Mutations in a minibinder against an HTH rpiR-type domain-containing protein

The target is an HTH rpiR-type domain-containing protein from Rhodobacterales, or possibly one domain of it.

Target sequence: MSEISKLAELRKMLLGMEQALGLENLSAVERDIYYAACDISDSQDDFRTIGLQKHSLVAGISRPTFFRALKSLVQKGYLSPSDTSDRGKYVVKHPSAKN

Starting binder sequence: SSARALRLAPLVIVIVIGLTKTFGEIAKKAKTPKEKKEAKKEIRRIARSVVKGIKKKLASLPPEAKEERAALKLFIRFVKTLAERFELVVDKN

In silico complex, binder last:
């Protein structure tokens, strides 16, 4: 199997996984930001927007587009402001906490 | 319905990003034929370990958790396909 055919197969499987995980309602930009947030959250309890904007998945997104998508992710319940009083800090929201 | 499977999303995403990075680093280092053989062996070993962990999680879910189970089954297939992709990258390095 060629490298390009395998890459196409992976892309199709990723799309299927995103649908199965409940991510199909996110735009490509929103997914990239969410993925970056999940990646950062593996090593940190919370994160600042500046740390998120430096992530390789997010670095190419304009600042206005980034903040619009971030606001949308918060409104949709995928991210939330940190419980601390620090502005500009966020956490990945666990869906079970929305009970 | 997909709300239950969303609970898995952070874990799945972290593992996918981590595997992609790890497999990429392994593949990038392999230059000689011997290094390529060992790189493919290591990629396969890691993939099997991750799949085993996903299978344990799958076995812990009740039969009625159909959405979560379906997501994990797709994830197993994805990990295997990702490993195969990086084995091809190793071969072309």
């Amino acid at each position: 199997m060629s490298e390009i055919s395998k890459l196409a197969e992976l892309r199709k499987m990723l799309l299927g996984m995103e649908q199965a995980l409940g991510l199909e309602n996110l735009s490509a930009v929103e997914r990239d930001i969410y993925y970056a947030a999940c990646d950062i959250s593996d090593s940190q309890d919370d994160f600042r927007t500046i740390g998120l904007q430096k992530h390789s998945l997010v670095a190419g997104i304009s600042r206005p587009t980034f903040f619009r998508a971030l606001k949308s992710l918060v409104q949709k319940g995928y991210l939330s402001p940190s419980d601390t009083s620090d502005r500009g800090k966020y956490v990945v929201k666990h869906p079970s906490a929305k009970n | 319905s997909s709300a239950r499977a969303l609970r898995l999303a952070p874990l799945v995403i972290v593992i996918v990003i981590g595997l992609t990075k790890t497999f990429g680093e392994i593949a990038k280092k392999a230059k000689t034929p011997k290094e390529k053989k060992e790189a493919k062996k290591e990629i396969r070993r890691i993939a099997r370990s991750v799949v085993k962990g996903i299978k344990k999680k799958l076995a812990s879910l009740p039969p009625e958790a159909k959405e979560e189970r379906a997501a994990l089954k797709l994830f197993i297939r994805f990990v295997k396909t990702l490993a195969e992709r990086f084995e091809l990258v190793v071969d072309k390095n």

All structures here are computed, and every change in binding is a prediction that has not been checked at the bench.

1. V12→M lowers predicted affinity relative to the starting binder, which serves as the template until a mutant improves on it. V12, in the binder's first helix, rests against target L21. Methionine is also hydrophobic but longer and more flexible, so it may fit less neatly, although the mutant cannot be placed reliably enough to tell.

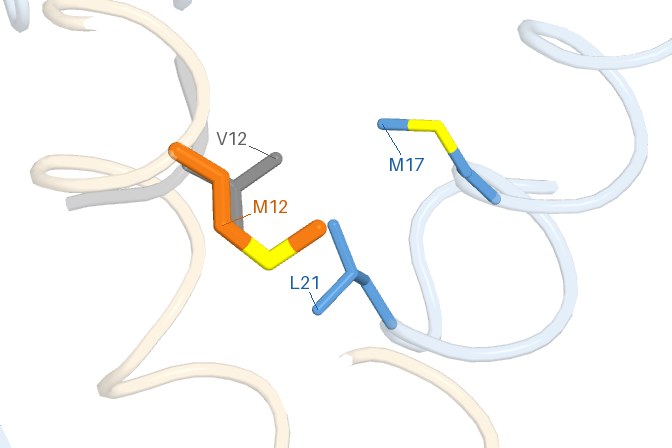
V12→M beside target M17 and L21, with the old side chain in gray, the new one in orange and target residues in blue. The close-ups each come from a single predicted structure, whose polar contacts are dashed; the discussion ignores those that don't recur across predictions.

2. A3→Y/R7→L gives a predicted loss. Both positions are in helix 1, where A3 has no consistent partner and R7 lies against target S96. Leucine may suit that polar loop residue less well, or tyrosine may add awkward bulk. The mutant's binding geometry is uncertain, and the two effects cannot be separated.

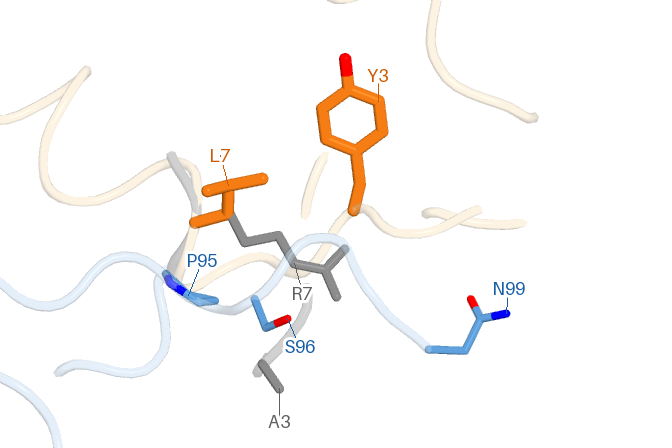
A3→Y/R7→L with target P95, S96 and N99.

3. With I17→V, predicted affinity is lower. Binder I17, farther along helix 1, contacts target D39. Valine keeps the branched shape but is one carbon smaller, which suggests that reach matters here, though there is no dependable model of the new contact.

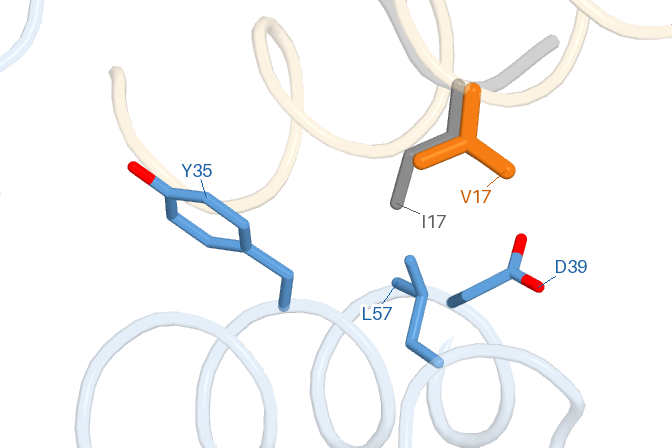
I17→V near target Y35, D39 and L57.

4. A71→V/R77→Y brings a large predicted loss. In binder helix 3, A71 grazes target A20 and L21, while R77 lies against target M13. Valine adds bulk near the target, and tyrosine replaces a flexible chain with a rigid ring. Either could disturb the fit, but the mutant has no well-defined placement to show which.

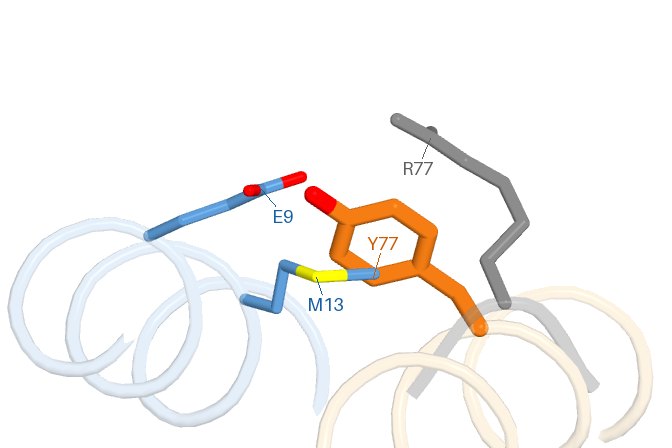
R77→Y with target E9 and M13, the mutant superimposed on the template's pose.

5. For R77→H/L88→K, predicted affinity is much lower. This changes the helix 3 arginine that meets target M13 and a leucine that skims target M1, S2, E3 and K6. Histidine has less reach, and lysine brings a positive charge near both the acidic E3 and the basic K6. With the new contacts unresolved, neither mutation can be singled out.

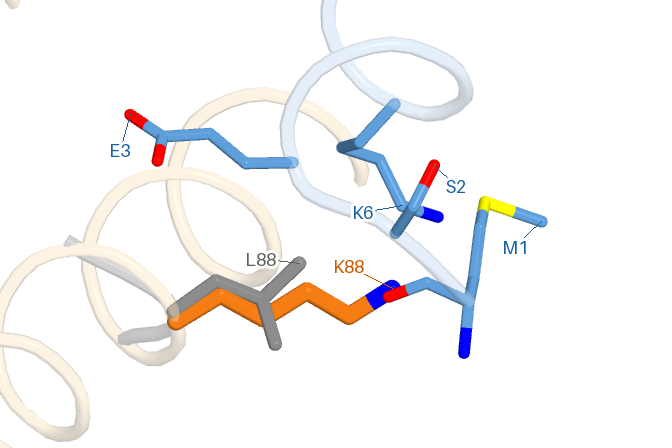
L88→K with target M1, S2, E3 and K6, the mutant overlaid on the template's pose.

6. L6→K/V12→T comes out as a predicted loss. Binder L6 sits against target Y78 and P95, and binder V12 against target L21. Both mutations make helix 1 more polar where it meets largely nonpolar partners. That is a plausible cost, inferred from the template alone because the mutant's position is unclear.

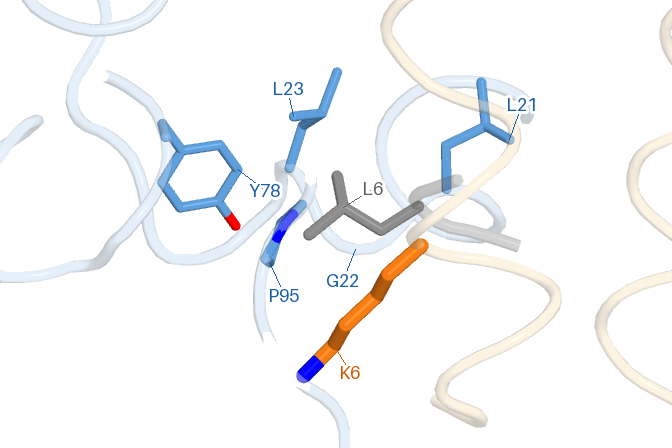
L6→K among target L21, G22, L23, Y78 and P95.

7. A5→L/R7→S lowers predicted affinity sharply. In helix 1, A5 only brushes target A20 and L21, and R7 contacts target S96. Leucine might crowd the first site, while serine might fall short of the second. No trustworthy complex emerges to test either idea.

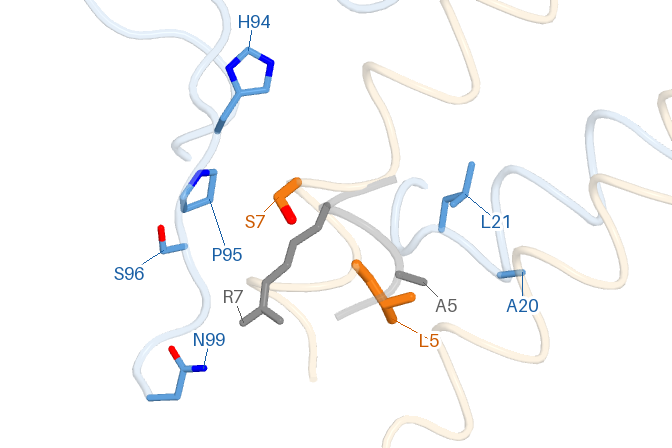
A5→L/R7→S with target A20, L21, H94, P95, S96 and N99.

8. I13→D/A71→W produces a large predicted loss. I13 in helix 1 nestles against target Y34, Y35 and C38, where burying a charged aspartate should be costly. Tryptophan, meanwhile, needs far more room than A71 beside target A20 and L21. Either could explain the result, and the mutant's binding mode remains undetermined.

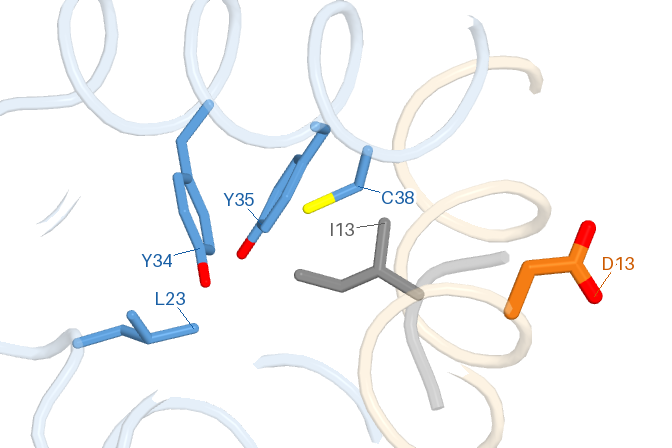
I13→D beside target L23, Y34, Y35 and C38.

9. R85→F produces a large predicted gain over the template, which is still the starting binder. R85 in helix 3 forms a salt bridge with target E3 and leans on target K6 and L10. Phenylalanine gives up the bridge but touches all three and adds target L7, while binder L88 settles against E3. The ring probably covers the two target leucines better than a charged side chain can. This mutant becomes the template.

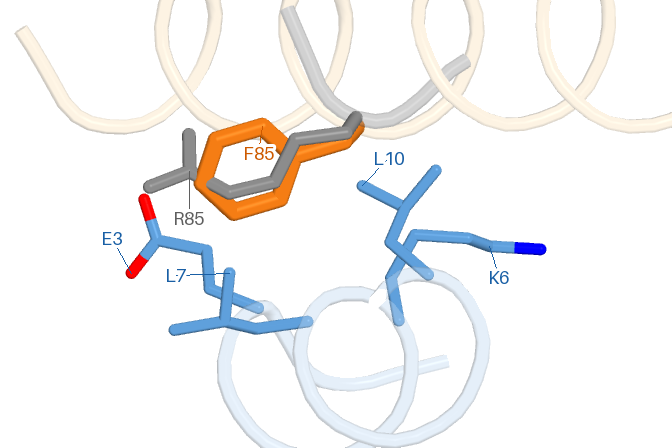
R85→F among target E3, K6, L7 and L10.

10. With L6→K/I13→V, predicted affinity is lower than the new template's. Binder L6 contacts target L23, Y78 and P95, whereas lysine only skims L21 and Y78. Valine at binder position 13 keeps target Y35 and C38 but loses Y34. Elsewhere, target C38 trades binder P10 for V14, and binder L74 gains target G16. Thinner hydrophobic packing at both mutated sites is the likely cost.

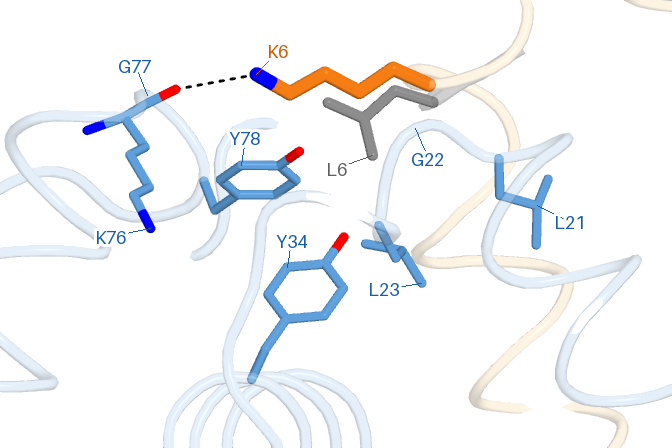
L6→K with nearby target residues, including L21, L23, Y34 and Y78.

11. V14→Y/T81→V results in a predicted loss. V14 in helix 1 contacts target D42, but tyrosine makes only glancing contact with target C38 and D39. In helix 3, valine keeps the same target partners as T81: K6, E9, L10 and M13. Target L23 also passes from binder L6 to A9, and binder P10 gains target V92. The contacts point toward position 14, though losing the threonine hydroxyl could also matter.

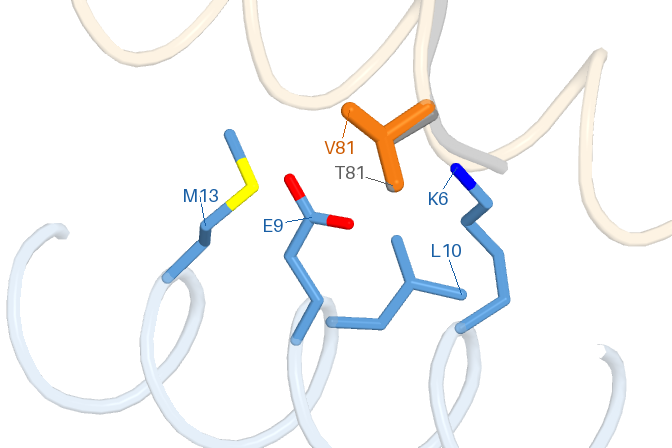
T81→V against target K6, E9, L10 and M13.

12. E67→N raises predicted affinity. E67 in helix 3 has no stable target contact, and asparagine just reaches target A20. Binder L74 gains target G16, while binder F78 loses target L14 and binder T81 loses target K6 and E9. These shifts do not readily explain the gain, which may be an indirect effect of removing the charge. N67 joins F85 in the template.

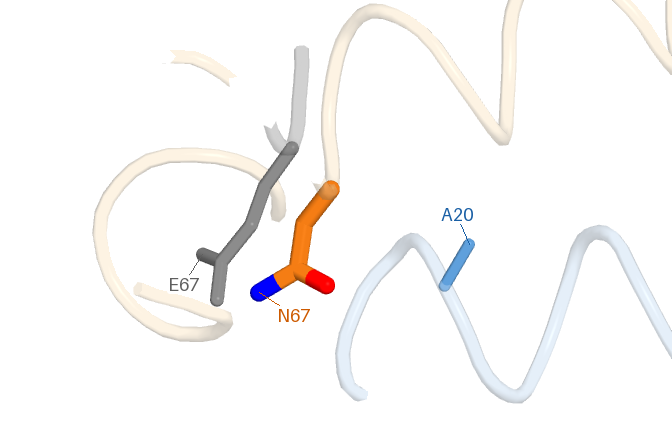
E67→N near target A20.

13. For I17→L/K92→R, predicted affinity is higher. Both swaps are conservative: leucine in helix 1 still meets target D39, and arginine at the end of helix 3 keeps the packing and salt bridge with target E3. Binder L8 also picks up target L21. A subtly better fit at either site could be responsible, and both mutations are carried forward.

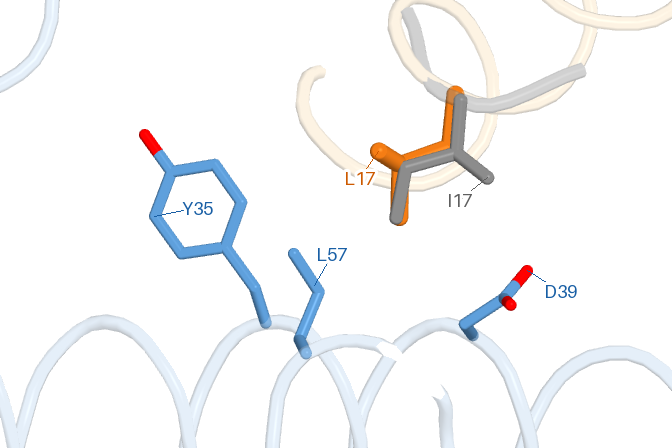
I17→L near target Y35, D39 and L57.

14. A5→L/L6→F leads to a large predicted loss. Binder position 5 contacts target L21 with either side chain. Binder L6, however, has a backbone-to-backbone hydrogen bond to L21 and fits against target L23, Y78 and P95, and phenylalanine retains only Y78. The ring may displace this end of helix 1, though A5→L, also present in mutant 7, may share the blame.

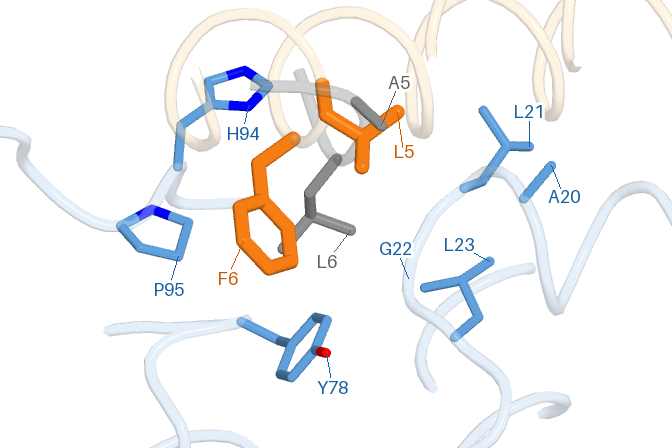
A5→L/L6→F with surrounding target residues, including L21, L23, Y78 and P95.

15. L8→F/L17→T leaves predicted affinity much lower. In helix 1, the contacts of L8 with target L21 and of L17 with target D39 both fade to a light touch. Binder A5 loses L21 as well. Binder A71, R77 and T81 gain target A20, M13 and E9, respectively, but these helix 3 contacts apparently cannot make up for a looser helix 1.

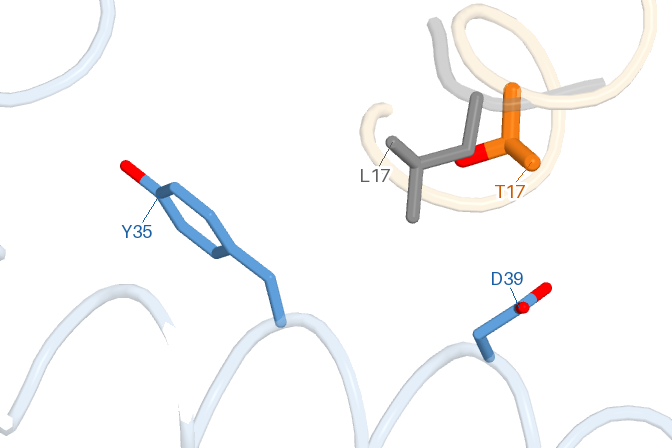
L17→T beside target Y35 and D39.

16. L8→I/N67→Y yields a predicted loss, so the template stands. Isoleucine keeps the contact with target L21, and tyrosine, like asparagine, hardly reaches target A20. The contacts offer no clear explanation. Isoleucine's weaker preference for helices and the bulk of a poorly buried tyrosine are both possibilities.

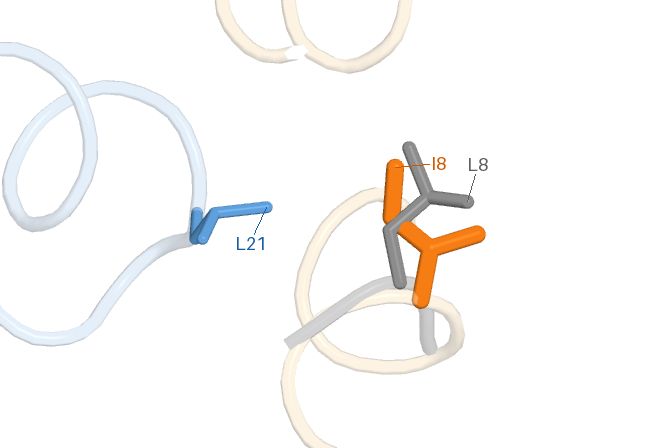
L8→I beside target L21.

The best design overall is mutant 13, which carries I17→L/E67→N/R85→F/K92→R. Its predicted affinity is much higher than the starting binder's, and its interface is modeled with confidence.

Final binder sequence: SSARALRLAPLVIVIVLGLTKTFGEIAKKAKTPKEKKEAKKEIRRIARSVVKGIKKKLASLPPEAKNERAALKLFIRFVKTLAEFFELVVDRN

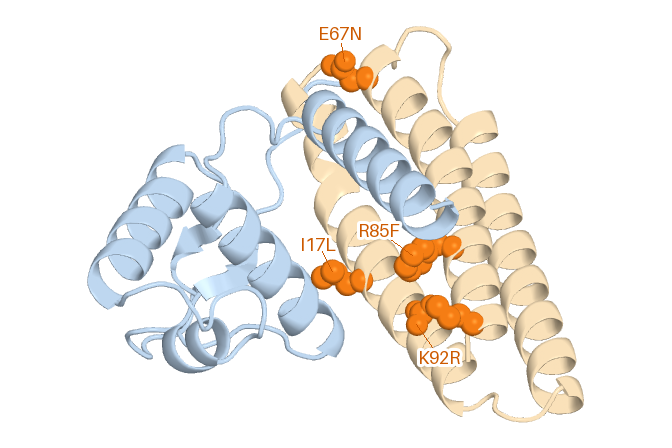
The whole final complex, with the target in pale blue, the binder in pale orange and side chains that differ from the start as orange spheres.

Against this target, the predictions favor a mostly hydrophobic face built from two helices. On binder helix 1, they favor aliphatic side chains of the appropriate size: L6 against target L23, Y78 and P95, and I13 against target Y34, Y35 and C38. Binder A5, L8, A9 and V12 gather around target L21, while binder P10, V14 and L17 meet target C38, D42 and D39, respectively.

On helix 3, binder L74, F75, F78, T81 and L82 cover the target's nonpolar strip of L10, M13 and M17. The clearest preference is for phenylalanine over arginine at binder position 85, extending that cover to target L7. Complementary charges flank it, with binder E84 paired to target K6 and binder R92 to target E3. At the peripheral binder position 67, neutral asparagine is favored over glutamate.

The predictions argue against methionine at binder position 12 and a shorter side chain at 17. They also disfavor mutants with a charge at 6 or 13, aromatic rings at 6, 8 or 14, extra bulk at 5 or 71, or replacements for R7 or R77, although those warnings rest on paired mutations and are less certain for any one position.